Shaping a nanobody against a RelE/ParE family toxin

An asparagine sits on a helix of this target, a polar side chain with a patch of leucine, isoleucine and methionine beside it. The target is a type II toxin-antitoxin system RelE/ParE family toxin from a Candidatus Woesearchaeota archaeon, possibly just one domain of it, and the binder was a nanobody of 126 residues. All the structures and outcomes here are computational predictions, and none was measured.

The target sequence: MFSLELSSHAIRFLNKADKALAKRIMERIKRLTENPYPSEMVRIENRKEKVYRIRVGDYRVLYTVDLPIIYILDIDKRESIYHK

The starting nanobody: QVQLQESGGGLVQAGGSLRLSCAASGNTDDILWSGWYRQAPGKERELVASILFNIFTAYADSVKGRFTISRDNAKNTVYLQMNSLKPEDTAVYYCAASSSRRFLFPSLFRVKYQYWGQGTQVTVSS

Backbone model:
Amino acid sequence: MFSLELSSHAIRFLNKADKALAKRIMERIKRLTENPYPSEMVRIENRKEKVYRIRVGDYRVLYTVDLPIIYILDIDKRESIYHK
Amino acid sequence: QVQLQESGGGLVQAGGSLRLSCAASGNTDDILWSGWYRQAPGKERELVASILFNIFTAYADSVKGRFTISRDNAKNTVYLQMNSLKPEDTAVYYCAASSSRRFLFPSLFRVKYQYWGQGTQVTVSS
Repeated sequence: MFSLELSSHAIRFLNKADKALAKRIMERIKRLTENPYPSEMVRIENRKEKVYRIRVGDYRVLYTVDLPIIYILDIDKRESIYHK
Repeated sequence: QVQLQESGGGLVQAGGSLRLSCAASGNTDDILWSGWYRQAPGKERELVASILFNIFTAYADSVKGRFTISRDNAKNTVYLQMNSLKPEDTAVYYCAASSSRRFLFPSLFRVKYQYWGQGTQVTVSS
């Protein structure tokens, strides 16, 4: 099992989300500690850094992998282009 | 800086119940971990229960099935519901919290807590 490091933004998101949503997201994040490259993950293109994404309902979780640590960078609603 | 204040302790007969509260104030938005510890006279402090966010819980074997930890994020308050109390539950109970962002899931008992309350006495008479 790998270690997690959550960004301040991810922590504040999880503290404010309703319990059911926070639980769903954390369960999916927990699976990354067993396999950081699940079949549903996508690498975010056009970035110098290797940033990966998984989806949980209408939300996305962005992360990087520097084993033995998985860094959770952000949790937000997907398709949030220019905050429309 | 986070400040923690316990309440709800007291004297209760064996078989009774108490609910402890731990109110957090200050920079609480970054708290991930909360826990309850206890220390009886002449003994080392021991973890009783822990909670990650308001989601995942863990308990000492001696309290499983009798104690329940919960967290109300809107009130910045963590609770310990203690049922079926025994004289051996007599101790000073301490609330603890951590904003440590790095952890390993199976190790919910290995969190290093940064913030501590002053403690509340629980006394269970036989």

Nanobody residues are numbered sequentially along the chain, not by an antibody scheme. In the starting model, CDR1 and the framework residues Arg71 and Asn73 hydrogen-bonded to that asparagine, the target's Asn15. CDR2 lay against the helices, while CDR3 paired backbone to backbone with the target's first strand. A script chose the mutations, always to the nanobody, and each candidate was compared with the running best, initially the starting design.

Following Phe56Leu in CDR2 and Pro106Thr in CDR3, the complex was predicted to be about equally stable. Phe56 had rested against the target's Met26 and Glu27, whereas leucine found no lasting contact. Threonine sat more firmly against the target's Met1 than proline had. Either both changes mattered little or they offset each other.

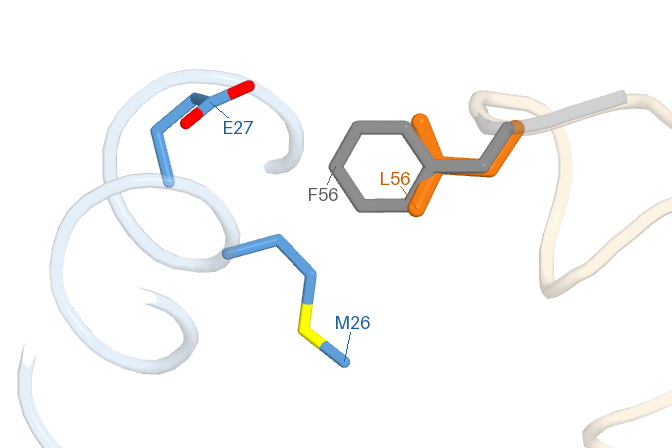
Phe56Leu beside the target's Met26 and Glu27, with the old side chain in gray, the new one in orange and target residues in blue. Throughout, dashed lines are the polar contacts of just the one model drawn; some don't hold up in repeat predictions, and the text doesn't count them.

The predicted binding outcome for Phe53His in CDR2 with Pro106Met was a large loss. Phe53 had nestled among the target's Leu6, Ile11, Leu14, Asn15 and Met26. Histidine hydrogen-bonded to Asn15 and the Leu14 backbone but left most of that patch, while Met106 leaned on the target's Met1. A polar ring in a greasy hollow was the likelier culprit, though the pair could not settle that.

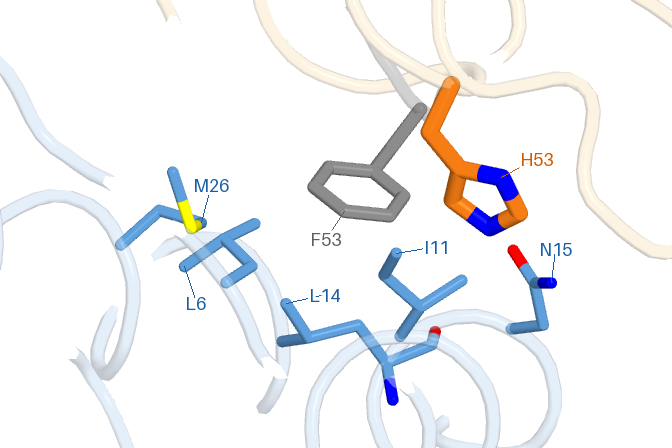
Phe53His among the target's Leu6, Ile11, Leu14, Asn15 and Met26.

Carrying Asn54Trp in CDR2, the binder was expected to bind far worse than the running best. Asparagine had only grazed the target's Lys19, and tryptophan lay against both Asp18 and Lys19. Elsewhere, the nanobody's Arg71 lost its hydrogen bond to Asn15, and its Asp29 came away from the target's Arg12. The bulky ring may have nudged the binder out of position.

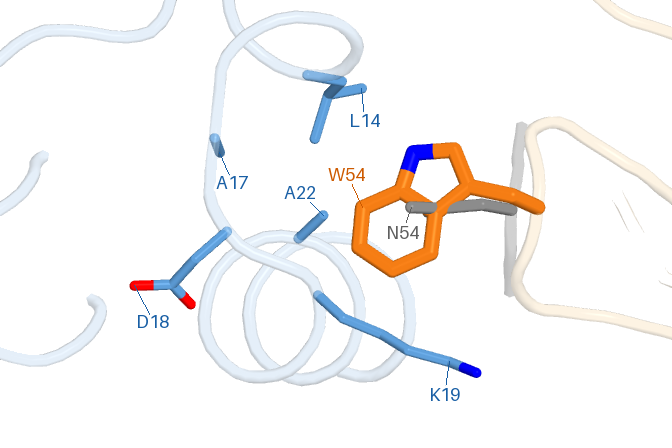
Asn54Trp near the target's Asp18, Lys19 and Ala22.

The candidate combining Phe53Leu with Phe103Leu in CDR3 showed a loss in predicted affinity. Leu53 reached only the target's Leu14 and Met26. Leu103 kept its backbone hydrogen bond and side-chain contact with the target's Leu4 but no longer reached Leu6. Both replacements were hydrophobic, which suggests that size or shape mattered at one or both positions.

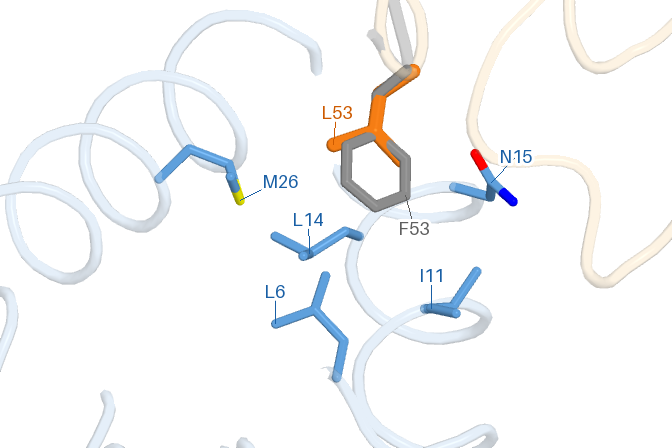
Phe53Leu with the target's Leu6, Ile11, Leu14, Asn15 and Met26.

After Phe105Thr in CDR3, the modelled complex was far less stable. Phe105 had bridged the target's Leu4 on the strand and Met26 and Lys30 on a helix. With threonine, the binder could not be placed reliably, so there were no new contacts to read. A small polar side chain probably could not fill that space.

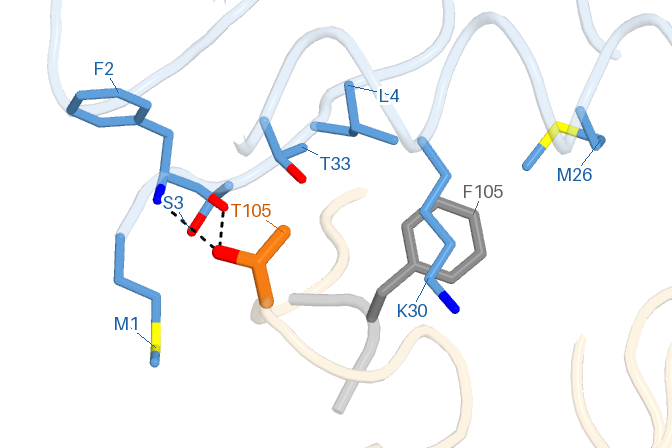
Phe105Thr with the target's Leu4, Met26, Lys30 and Thr33.

For Ile31Asn in CDR1 with Phe53Met, the computed result was a large loss of binding. The backbone of Ile31 had hydrogen-bonded to the target's Asn15, which Asn31 merely brushed. Methionine, like leucine before it, touched only Leu14 and Met26 of the patch. Either change could have been responsible.

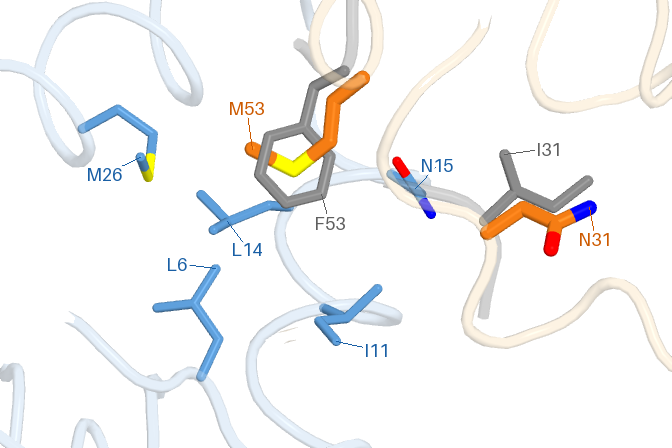
Phe53Met and Ile31Asn around the target's Ile11, Leu14, Asn15 and Met26.

With Asn54Thr and Pro106Asp, the binder was predicted to bind much like the running best. Threonine skimmed the target's Lys19 just as asparagine had, and aspartate settled against the target's Met1. Position 54 seemed to accept a small side chain, and position 106 even a charge.

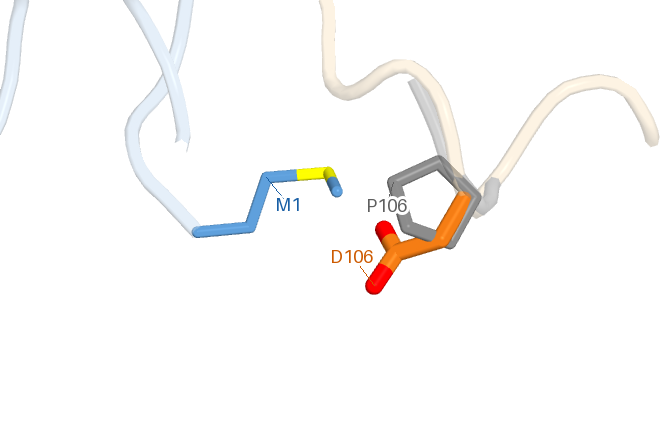
Pro106Asp next to the target's Met1.

The Leu32Lys variant, in CDR1, suffered a large drop in predicted affinity. Lysine still touched the target's Ile11, as leucine had, but the nanobody's Arg71 lost its hydrogen bond to Asn15. A charge was plausibly costly beside so hydrophobic a neighbor.

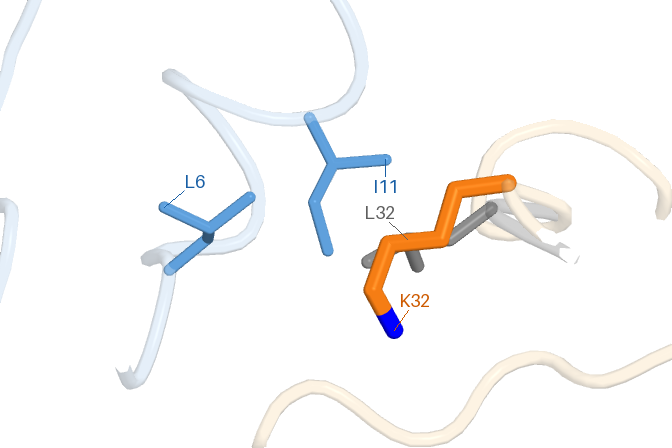
Leu32Lys near the target's Leu6 and Ile11.

Following Arg102Tyr in CDR3, the computed stability of the complex was about the same. Arginine had formed a salt bridge with the target's Glu5 and leaned on Ile69. Tyrosine kept Ile69 and exchanged the salt bridge for a hydrogen bond to Ser3, apparently an even trade.

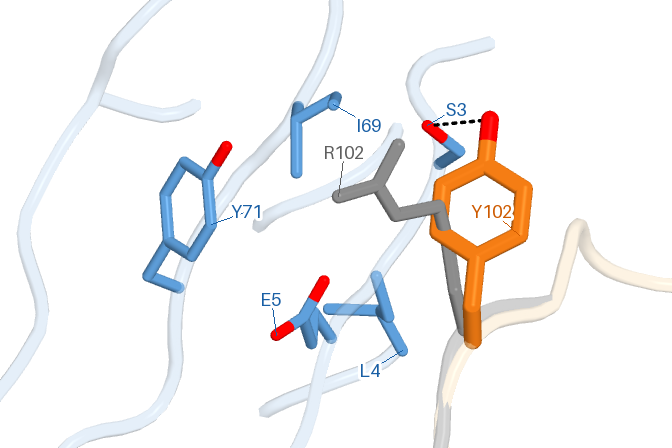
Arg102Tyr over the target's Ser3, Glu5 and Ile69.

Against the running best, Arg101Ile in CDR3 was a predicted loss in binding. Isoleucine preserved the backbone pairing with the target's Leu6 and touched Glu5 and Ile11, but it lost arginine's close fit against Leu6, and the neighboring Arg102 loosened against Glu5. A branched, uncharged residue may suit this spot near a glutamate less well than a long basic one.

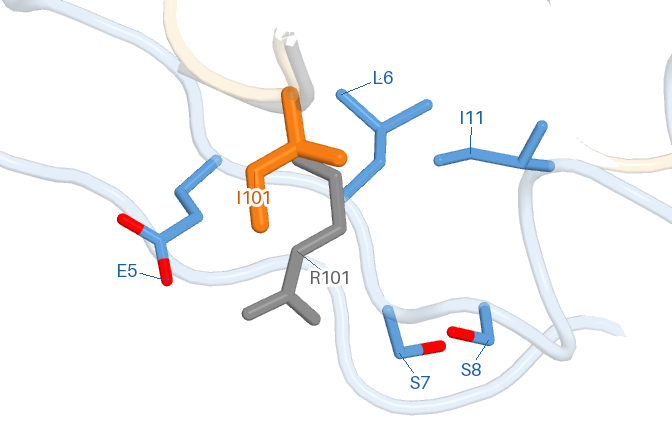
Arg101Ile beside the target's Glu5, Leu6 and Ile11.

Carrying Leu52Val in CDR2, the binder was modelled to bind far worse. Leucine had made only glancing contact with the target's Met26, and valine made no steady contact at all. However, the nanobody's Phe53 slipped from Ile11 and Asn15, and its Phe56 from Glu27. Leu52 probably helped hold the loop in shape.

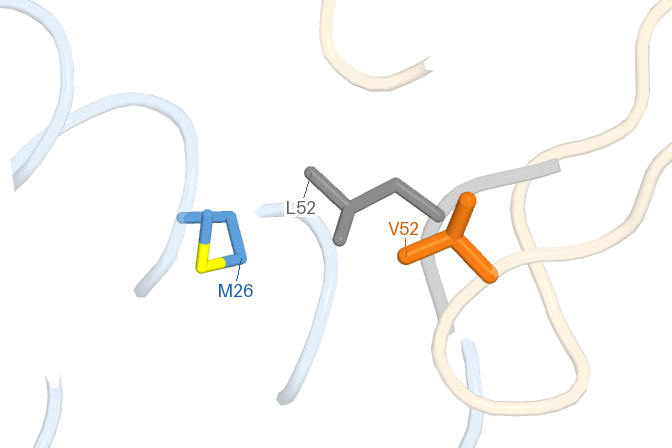
Leu52Val near the target's Met26.

The Leu104Ser variant, in CDR3, gave a gain in predicted affinity. Leucine had lain against the target's Met1 and Phe2, while serine only brushed Phe2 and Ser3. Meanwhile the nanobody's Arg101 gained contact with Glu5, and its Phe105 with Thr33. Shedding bulk may have let the loop settle, although the same new contacts had appeared with Phe56Leu and Pro106Thr without benefit, so they were not a full explanation. This candidate became the running best, and Ser104 was carried forward.

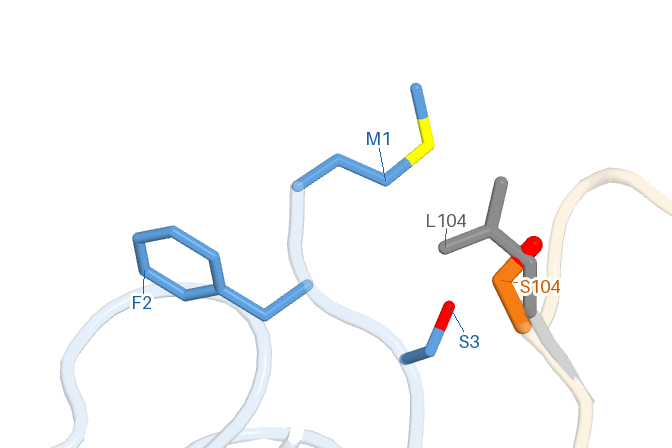
Leu104Ser beside the target's Met1, Phe2 and Ser3.

After Arg101Lys, the complex was expected to be about as stable as the new running best. There, arginine touched the target's Glu5 and Leu6 and hydrogen-bonded to Ser8. Lysine gave up those side-chain contacts for one with Ile11 and kept the backbone bond to Leu6. Together with the isoleucine result, this suggested that length and positive charge mattered more than any particular side-chain contact.

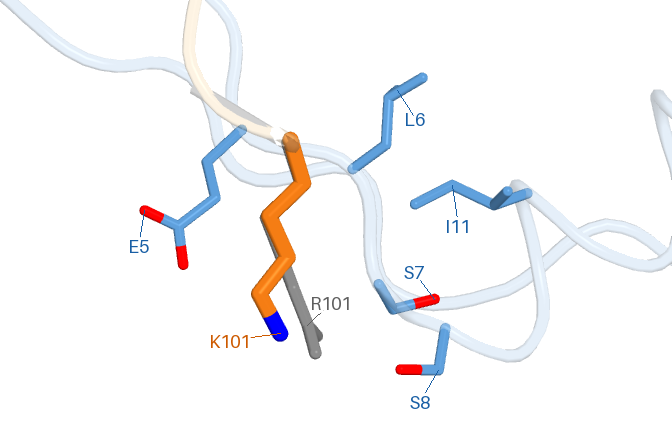
Arg101Lys with the target's Glu5, Leu6, Ser8 and Ile11.

The modelled binding outcome for Phe53His with Arg101Lys was a large loss. Lysine held on to the target's Leu6 backbone and Ser8. Histidine stayed by Leu14 and Asn15 but abandoned Leu6, Ile11 and Met26, and both framework hydrogen bonds to Asn15 disappeared. Since the lysine alone had been neutral, the damage pointed to the histidine.

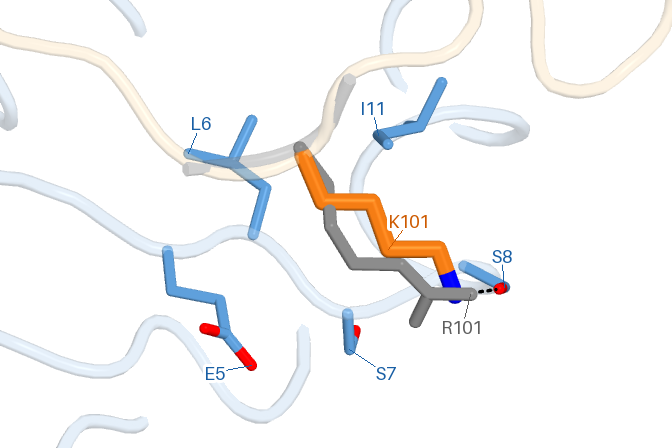
Arg101Lys, in the candidate that also carried Phe53His, near the target's Leu6, Ser8 and Ile11.

With Asp30Leu and Leu32Val in CDR1, the binder was predicted to bind better than the running best. Asp30 had formed a salt bridge with the target's Arg12. Leucine instead lay along Ser8 and Arg12, and the nanobody's Asp29 took over the salt bridge. Valine kept the hydrophobic contact with Ile11, and the nanobody's Arg101 gained a salt bridge to Glu5. The loop seemed to add nonpolar contact without giving up its charge pairing, though neither mutation was tested alone. Both joined Ser104 in the new running best.

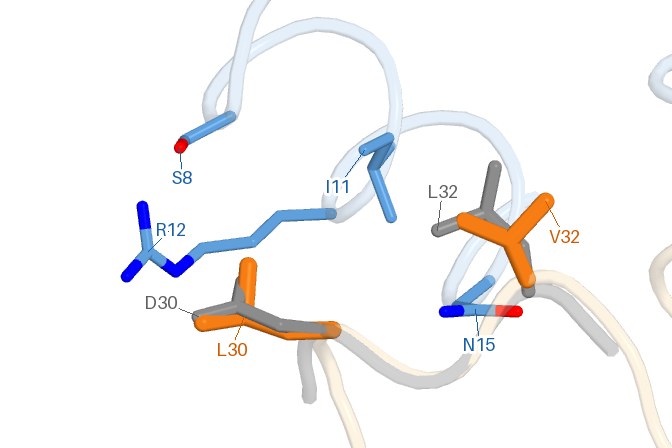
Asp30Leu and Leu32Val along the target's Ser8, Ile11, Arg12 and Asn15.

The Ser99Met variant, in CDR3, left predicted affinity about level. Neither serine nor methionine made steady contact with the target, which probably explains the indifference.

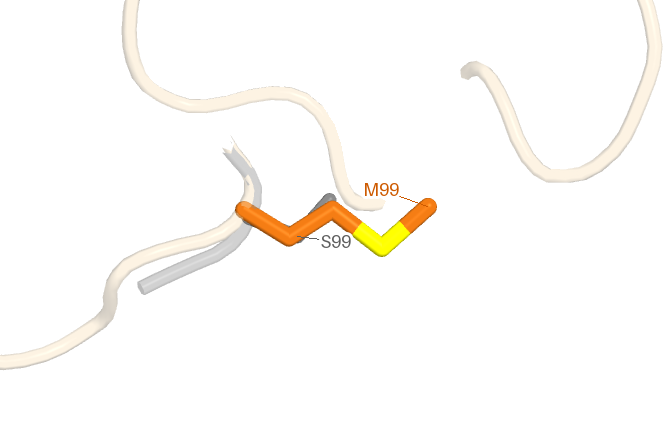
Ser99Met, with no target residue close enough to be drawn.

Following Phe103Arg and Phe105His, the complex was predicted to be less stable. Arg103 kept the backbone bond to the target's Leu4 but lost the ring's contacts with Leu4 and Leu6. His105 held none of the contacts Phe105 had made with Leu4, Met26, Lys30 and Thr33, and the nanobody's Arg101 lost its salt bridge to Glu5. Polar side chains seemed a poor match for this largely hydrophobic surface, though the blame could not be divided.

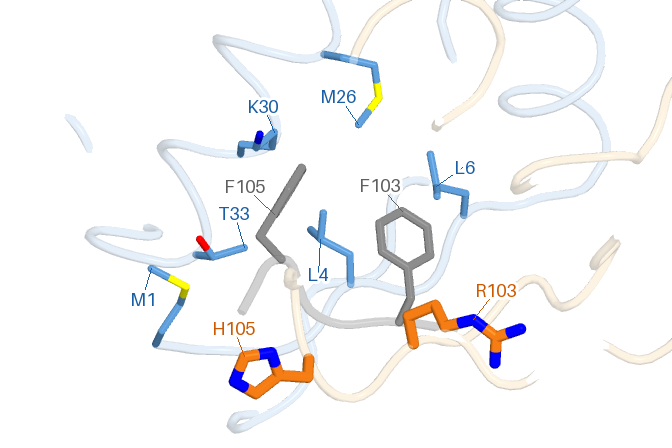
Phe103Arg and Phe105His against the target's Leu4, Leu6, Met26, Lys30 and Thr33.

The best design overall carried Asp30Leu, Leu32Val and Leu104Ser. It was predicted to bind better than the start, with a confidently modelled interface in which Ser104 hydrogen-bonded to the target's Ser3.

The final nanobody: QVQLQESGGGLVQAGGSLRLSCAASGNTDLIVWSGWYRQAPGKERELVASILFNIFTAYADSVKGRFTISRDNAKNTVYLQMNSLKPEDTAVYYCAASSSRRFSFPSLFRVKYQYWGQGTQVTVSS

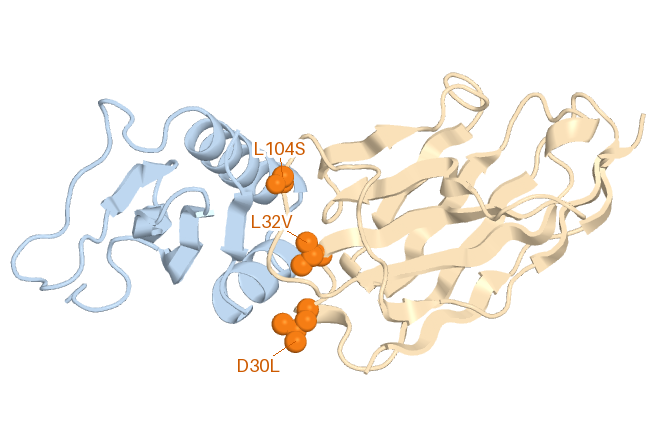
The final complex, with the target in pale blue, the binder in pale orange and the side chains that differ from the start as orange spheres.

For this target, the predictions favored phenylalanine at binder position 53, filling the patch around the target's Leu6, Ile11, Leu14 and Met26, and at 105, spanning strand and helix. Phe103 looked worth keeping too, although it was never changed alone. They favored backbone pairing from positions 101 and 103 to the target's first strand, a long basic side chain at 101, and intact hydrogen bonds from CDR1 and the framework to the target's Asn15. The preferred CDR1 combined Leu30 and Val32 with Asp29 facing the target's Arg12, and a small serine did better than leucine at 104. Positions 99 and 102 tolerated the changes tried, as did 56 and 106 within some pairs. The predictions argued against smaller or polar replacements for the phenylalanines at 53 and 105, a lysine at 32, a bulky ring at 54, and shortening Leu52, which appeared to support its loop while hardly meeting the target.